Designing a minibinder against a carrier domain

How can a small protein grip a surface where greasy side chains lie among polar and charged ones? The site considered here, on the carrier domain of a polyketide synthase-nonribosomal peptide synthetase from Aspergillus clavatus, is mostly helical and mixes leucines and valines with serines, acids and bases. Covering nonpolar groups is generally favorable, whereas taking water from polar ones has a cost unless they find new partners.

Target sequence: SSSADIYDIISDAFVTKLKTSLQVEGDRPIVDLTADTLGIDSLVAVDIRSWFIKELQVEIPVLKILSGATVGEMVTQAQELL

Starting binder, 74 residues: SDEMARQFIRAAEDVPENETDVPASVILLFARFVQEKAERTRNPYLRRRLQELARHVSRVYEAQRERERRAANQ

Here is the predicted structure of the unmutated complex.
């Protein structure tokens, strides 16, 4: 379908969310970065969990977000749960 | 705000008693943040619930720390 690259759609939306939440400037690539490298604390991790529930109706546990997944890996997990 | 407190409550409720796939250090980090959120929450019902959940997550941390200690001794 025209959403044949669901990964790219989710990734673009999630990256936009993260750059807003973390005030990341410019077009710095973040897909391969982990929560720790991005400075995602538990407050942001809870917000990320809520965002996935609200936008995609999928649950990614906070401990998994904090435990070292990259941004891209979180998108893959969300896509697998669709 | 109360909405963020409710989000922390839901996230902490999802922590299983026998979490074995997550390092104990990460579980401790989350327990500490749930405690901190409780301290900053004015609504007494939500604060009490967060305190209960901080104790829950701390118990999960202790169990995982003990499993890690035993594995390191082998």
């Amino acid at each position: 379908s025209s959403s044949a690259d669901i990964y790219d759609i989710i990734s673009d939306a999630f990256v936009t969310k993260l750059k807003t939440s973390l005030q990341v400037e410019g077009d710095r690539p973040i897909v391969d970065l982990t929560a720790d490298t991005l400075g995602i604390d538990s407050l942001v991790a809870v917000d990320i969990r809520s965002w996935f529930i609200k936008e995609l109706q999928v649950e990614i546990p906070v401990l998994k977000i904090l435990s070292g997944a990259t941004v891209g890996e979180m998108v893959t997990q969300a896509q697998e749960l669709l | 705000s109360d909405e963020m407190a409710r989000q922390f409550i839901r996230a902490a409720e999802d922590v299983p008693e026998n979490e074995t796939d997550v390092p104990a250090s990460v579980i401790l980090l989350f327990a500490r943040f749930v405690q901190e959120k409780a301290e900053r929450t004015r609504n007494p019902y939500l604060r009490r619930r967060l305190q209960e959940l901080a104790r829950h997550v701390s118990r999960v941390y202790e169990a995982q720390r003990e499993r890690e200690r035993r594995a390191a001794n082998q």

At the start, the binder's first helix lays M4, Q7, F8 and A11 across target L43, V46, S50 and V62. A loop runs past target L63 and K64, and the second helix meets target S42, V62, L63, L66 and S67. All structures and binding changes here come from computer prediction, with nothing measured at the bench. Each design is made from, and compared with, the best so far, called the incumbent.

1. The first design changes I to A at position 27, in the binder's second helix, where the isoleucine only grazes target L63. Predicted affinity decreases sharply. No reliable binding arrangement emerges. With so little direct contact to lose, the likely explanation is that I27 supports the binder's own fold.

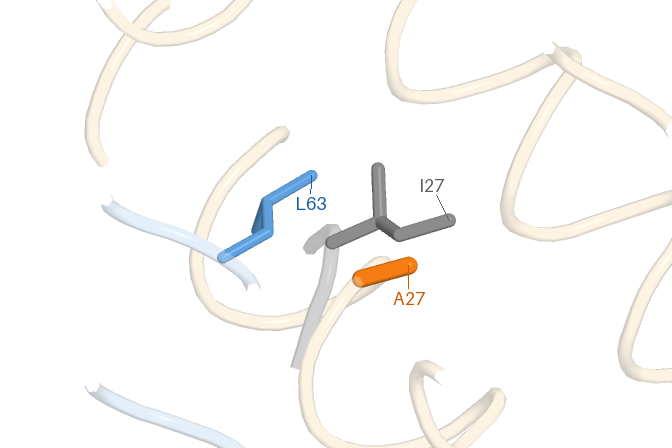
I to A at position 27 beside target L63, with the old side chain gray, the new one orange and the target's residues blue. Only one of the repeated predictions is pictured each time, with dashes for its possible hydrogen bonds; the text counts only contacts that most of the models share.

2. Two loop replacements come together, V to A at position 15 and E to A at position 19. V15 rests against target L63, while E19 brushes L63 and K64. The pair is predicted to destabilize the complex severely, and the binder cannot be placed with confidence. Lost nonpolar cover for L63 is a plausible cause, though the two effects cannot be separated.

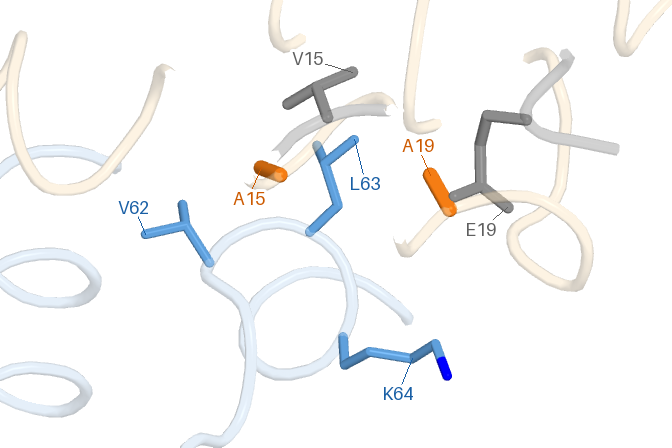
V to A at position 15 and E to A at position 19, with target V62, L63 and K64.

3. In the second helix, L to Q at position 29 replaces a leucine that hardly reaches target S42. The result is a large predicted gain, and this design becomes the incumbent. Glutamine makes equally faint contact, so the contacts do not explain the change. A polar side chain may simply suit this edge of the interface.

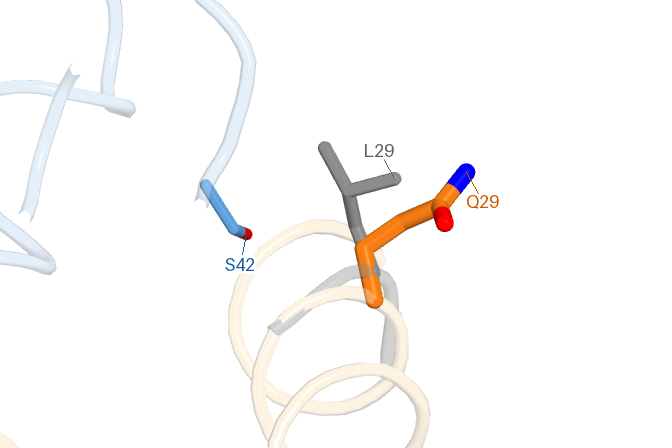
L to Q at position 29, next to target S42.

4. Next comes V to Y at position 26, where the second helix leans on target L66. This is predicted to diminish binding greatly. Yet tyrosine contacts target L66 and S67 and hydrogen bonds to D36, while binder I27 settles against target L63. Perhaps accommodating a bulky, rigid ring costs more than these additions repay.

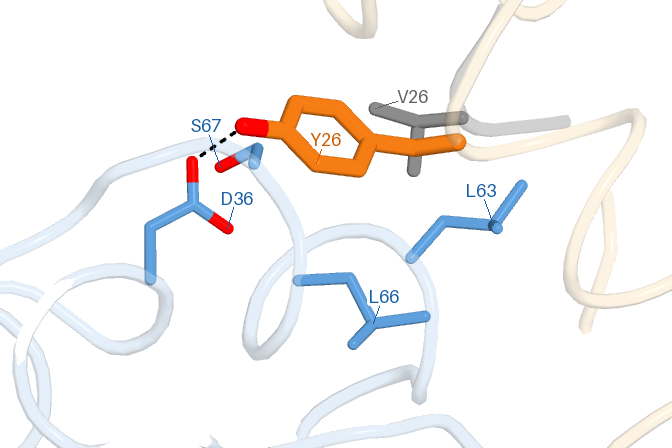
V to Y at position 26, among target D36, L63, L66 and S67.

5. On the first helix, Q to F at position 7 replaces a side chain in light contact with target V46 and S50. Predicted affinity decreases. The phenyl ring lies against S50, and may cover its hydroxyl without offering the hydrogen bonding that water or an amide could.

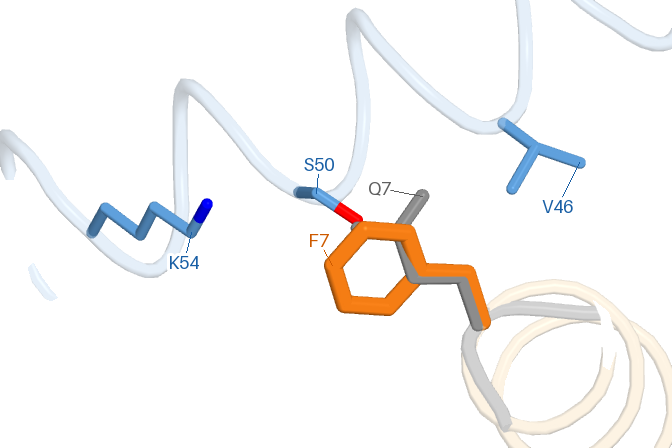
Q to F at position 7, with target V46, S50 and K54.

6. The replacement V to S at position 22 alters a loop residue that sits against target L63 and S67. A large predicted loss follows, with no dependable model of the complex. Serine is smaller and polar, and probably cannot stand in for valine's methyl groups beside the leucine.

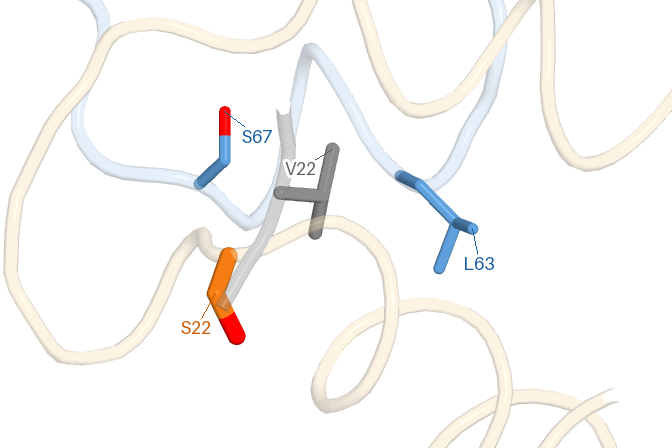
V to S at position 22, overlaid on the incumbent's pose beside target L63 and S67.

7. Another design makes F to L at position 30, where the ring extends from the second helix onto target V62 and L63. It is predicted to destabilize the complex greatly, and the binder's placement becomes uncertain. Leucine is still hydrophobic, which suggests that this patch needs the reach and broad face of the ring.

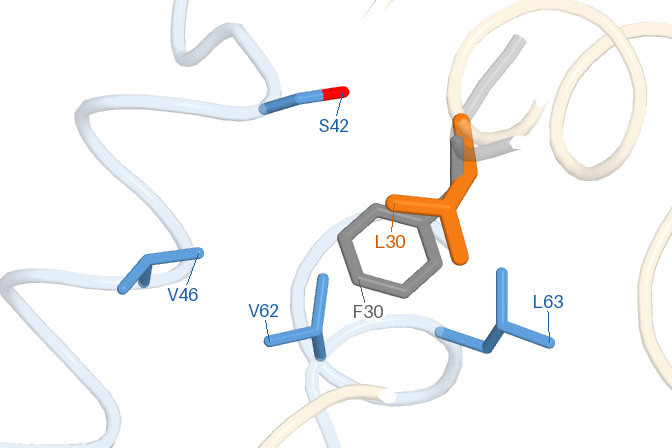
F to L at position 30, with target S42, V46, V62 and L63.

8. With I to L at position 27, the side chain that skims target L63 is exchanged for its isomer. Predicted affinity decreases steeply, and no convincing pose is found. Since both alanine and leucine fare badly, isoleucine's particular branching seems to matter, possibly for packing within the binder.

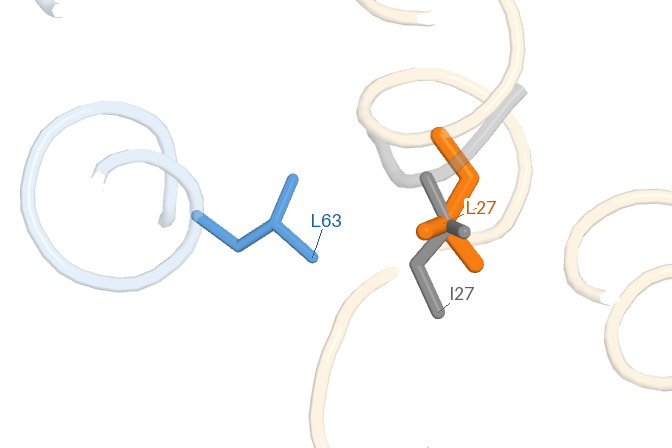
I to L at position 27, near target L63.

9. This design combines P to K at position 23 with V to M at position 26. The loop proline just reaches target S67, and the valine rests on L66. Together they are predicted to diminish binding strongly. M26 still meets L66, but K23 finds no steady partner and the binder shifts, separating its M4 from target L43 and its A11 from target V62. A looser loop, a longer side chain at 26, or both could be responsible.

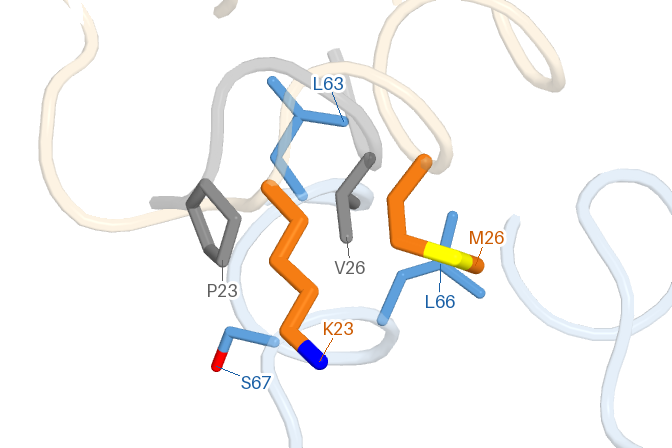
P to K at position 23 and V to M at position 26, with target L63, L66 and S67.

10. The first helix receives R to E at position 10 and D to S at position 14. R10 grazes target R49, while D14 forms a salt bridge with R49 but lies close to the like charge of target E59. Predicted affinity increases, and both replacements join Q29 in the incumbent. E10 only brushes R49, and S14 hydrogen bonds to E59. Binder A11 also gains contact with target R49, and binder F30 with target L66. Relief of charge repulsion may outweigh the lost salt bridge, but neither replacement can be credited alone.

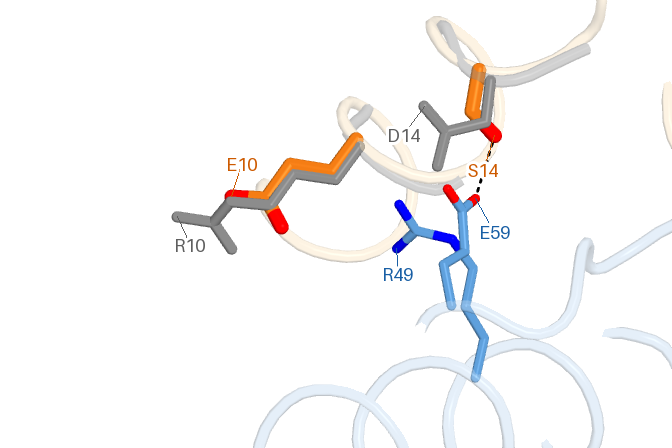
R to E at position 10 and D to S at position 14, facing target R49 and E59.

11. In the loop, E to Q at position 19 neutralizes a residue in marginal contact with target L63. Predicted affinity is essentially unchanged, so E19 stays. Glutamine lies more closely against L63, but apparently neither that contact nor the charge matters much.

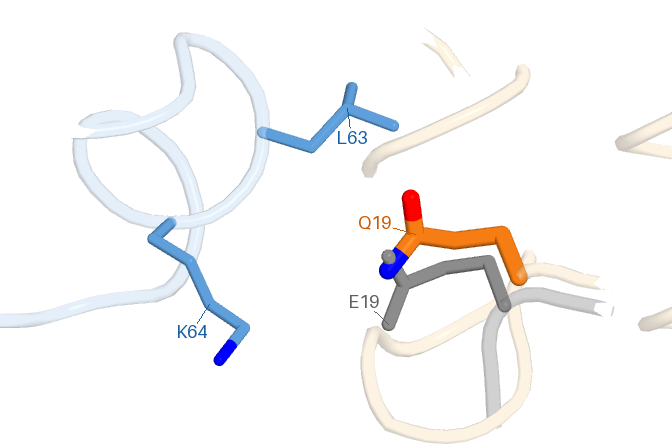
E to Q at position 19, with target L63 and K64.

12. Further along the second helix, F to A at position 33 removes a ring that presses on target S42. This is predicted to stabilize the complex, and A33 is carried forward. Alanine scarcely reaches the serine. A large nonpolar group is probably a poor neighbor for that hydroxyl, a reading that also fits position 29.

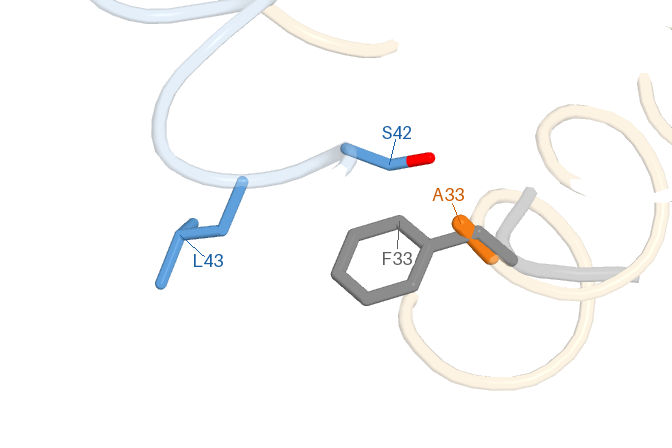
F to A at position 33, beside target S42 and L43.

13. The replacement A to K at position 11 lengthens a first-helix residue that lies against target R49 and V62. The predicted loss is large, and no trustworthy pose remains. Lysine probably lacks room, and it would also bring a positive charge close to the arginine.

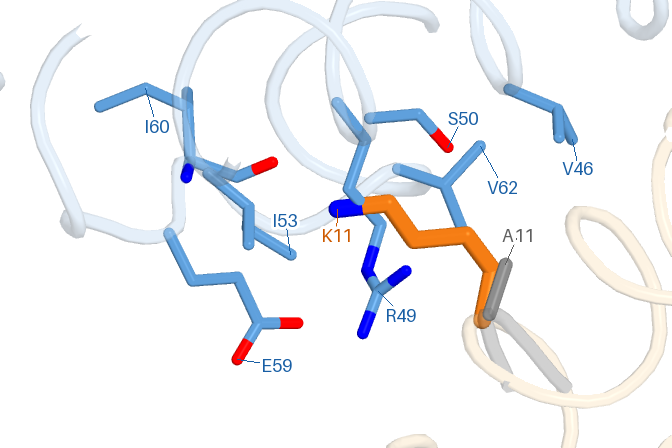
A to K at position 11, overlaid on the incumbent's pose among target residues including V46, R49, E59 and V62.

14. With E to D at position 10, the acid at the fringe of target R49 becomes shorter. Predicted binding holds about level, and the incumbent keeps E10. Aspartate does form a salt bridge with R49, but such a pair may earn little more than it costs in lost hydration and mobility.

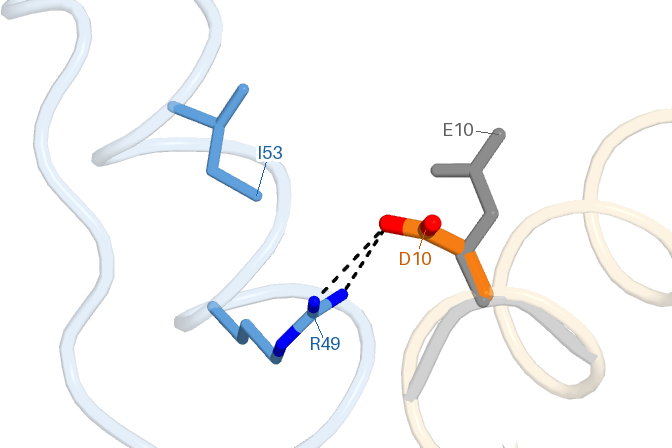
E to D at position 10, with target R49 and I53.

15. Next is V to K at position 26, where valine now contacts target L66 and S67. There is no appreciable predicted gain or loss, and V26 remains. Lysine keeps the contact with L66 and forms a salt bridge with target D36. Binder I27 gains contact with target L63, while binder F30 loses L66. These changes may cancel, with lysine's flexible carbon chain substituting for valine.

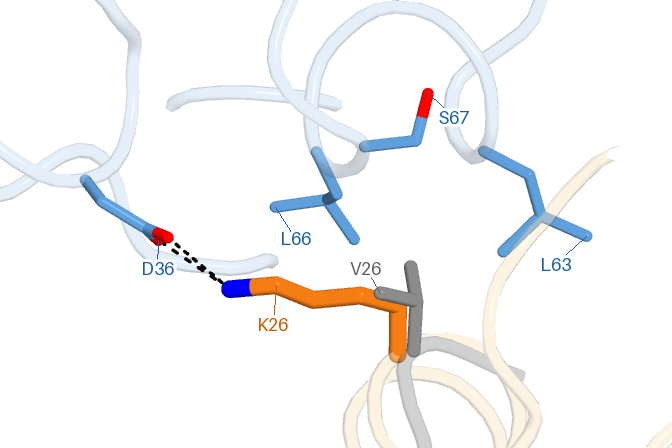
V to K at position 26, among target D36, L63, L66 and S67.

16. This design pairs Q to Y at position 7 with V to H at position 26. Q7 rests on target S50, and V26 on L66 and S67. The combination is predicted to diminish binding. Both rings keep those contacts, and H26 adds a hydrogen bond to the L66 backbone, but binder F30 parts from L66. Either ring could be at fault, since an aromatic replacement at each position has already given a predicted loss.

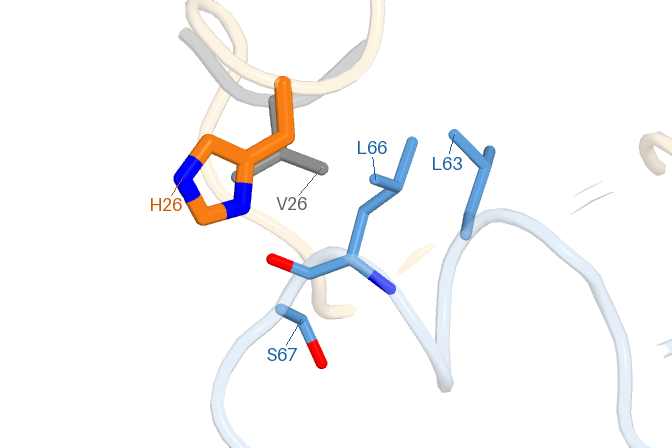
V to H at position 26, with target L63, L66 and S67.

17. Another design makes A to W at position 11, where the methyl group meets target R49 and V62. Predicted affinity decreases drastically, leaving the binding geometry unresolved. Tryptophan is uncharged yet fares like lysine, so size is the likely common problem.

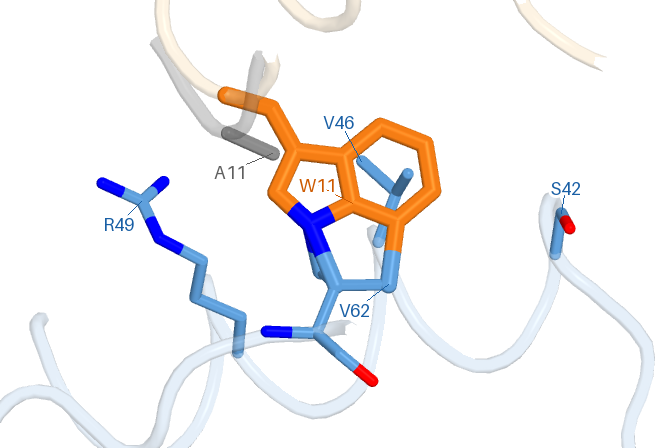
A to W at position 11, with target S42, V46, R49 and V62.

18. The replacement E to Q at position 10 takes the charge from a side chain that skims target R49. Predicted affinity stays about the same, and the incumbent stands. Glutamine touches R49 just as lightly, suggesting that a negative charge here is dispensable.

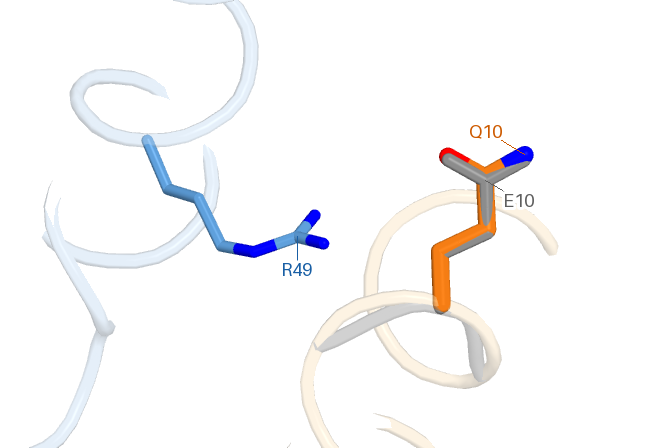
E to Q at position 10, near target R49.

The best of the series is design 12, whose interface is modelled with confidence and whose predicted binding is far stronger than that of the start. It carries R to E at position 10, D to S at position 14, L to Q at position 29 and F to A at position 33.

Final sequence: SDEMARQFIEAAESVPENETDVPASVILQFARAVQEKAERTRNPYLRRRLQELARHVSRVYEAQRERERRAANQ

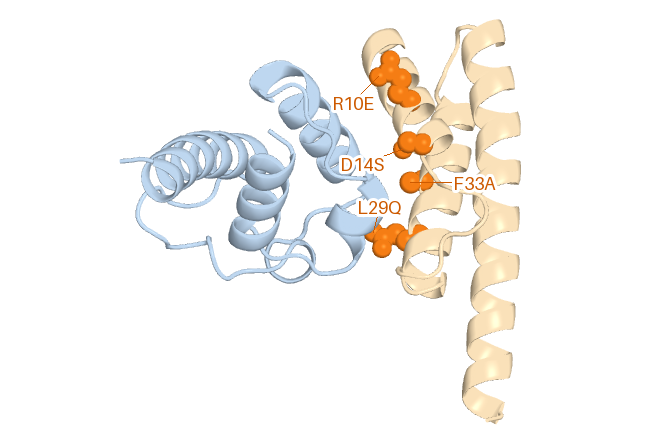
The whole final complex, with the target pale blue, the binder pale orange and the side chains that differ from the start as orange spheres.

For this target, the predictions favor a closely fitted nonpolar center. Binder F30 spreads an aromatic ring over target V46, V62, L63 and L66, while the loop valines at 15 and 22 cover L63. Binder M4 and F8 cover target L43, though neither is varied here. Position 11 appears to need a very small side chain, and position 27 the shape of isoleucine. At 26, valine serves and lysine is tolerated.

Around that center, the predictions favor small or polar binder residues: glutamine at 7 and 29, alanine at 33, and serine at 14 together with an acid or glutamine at 10. They argue against rings at 7, 26 and 33, bulk at 11, trimming the central hydrophobic side chains and, more tentatively, like charges near target R49 and E59. An added hydrogen bond or salt bridge at the rim does not by itself promise a predicted gain.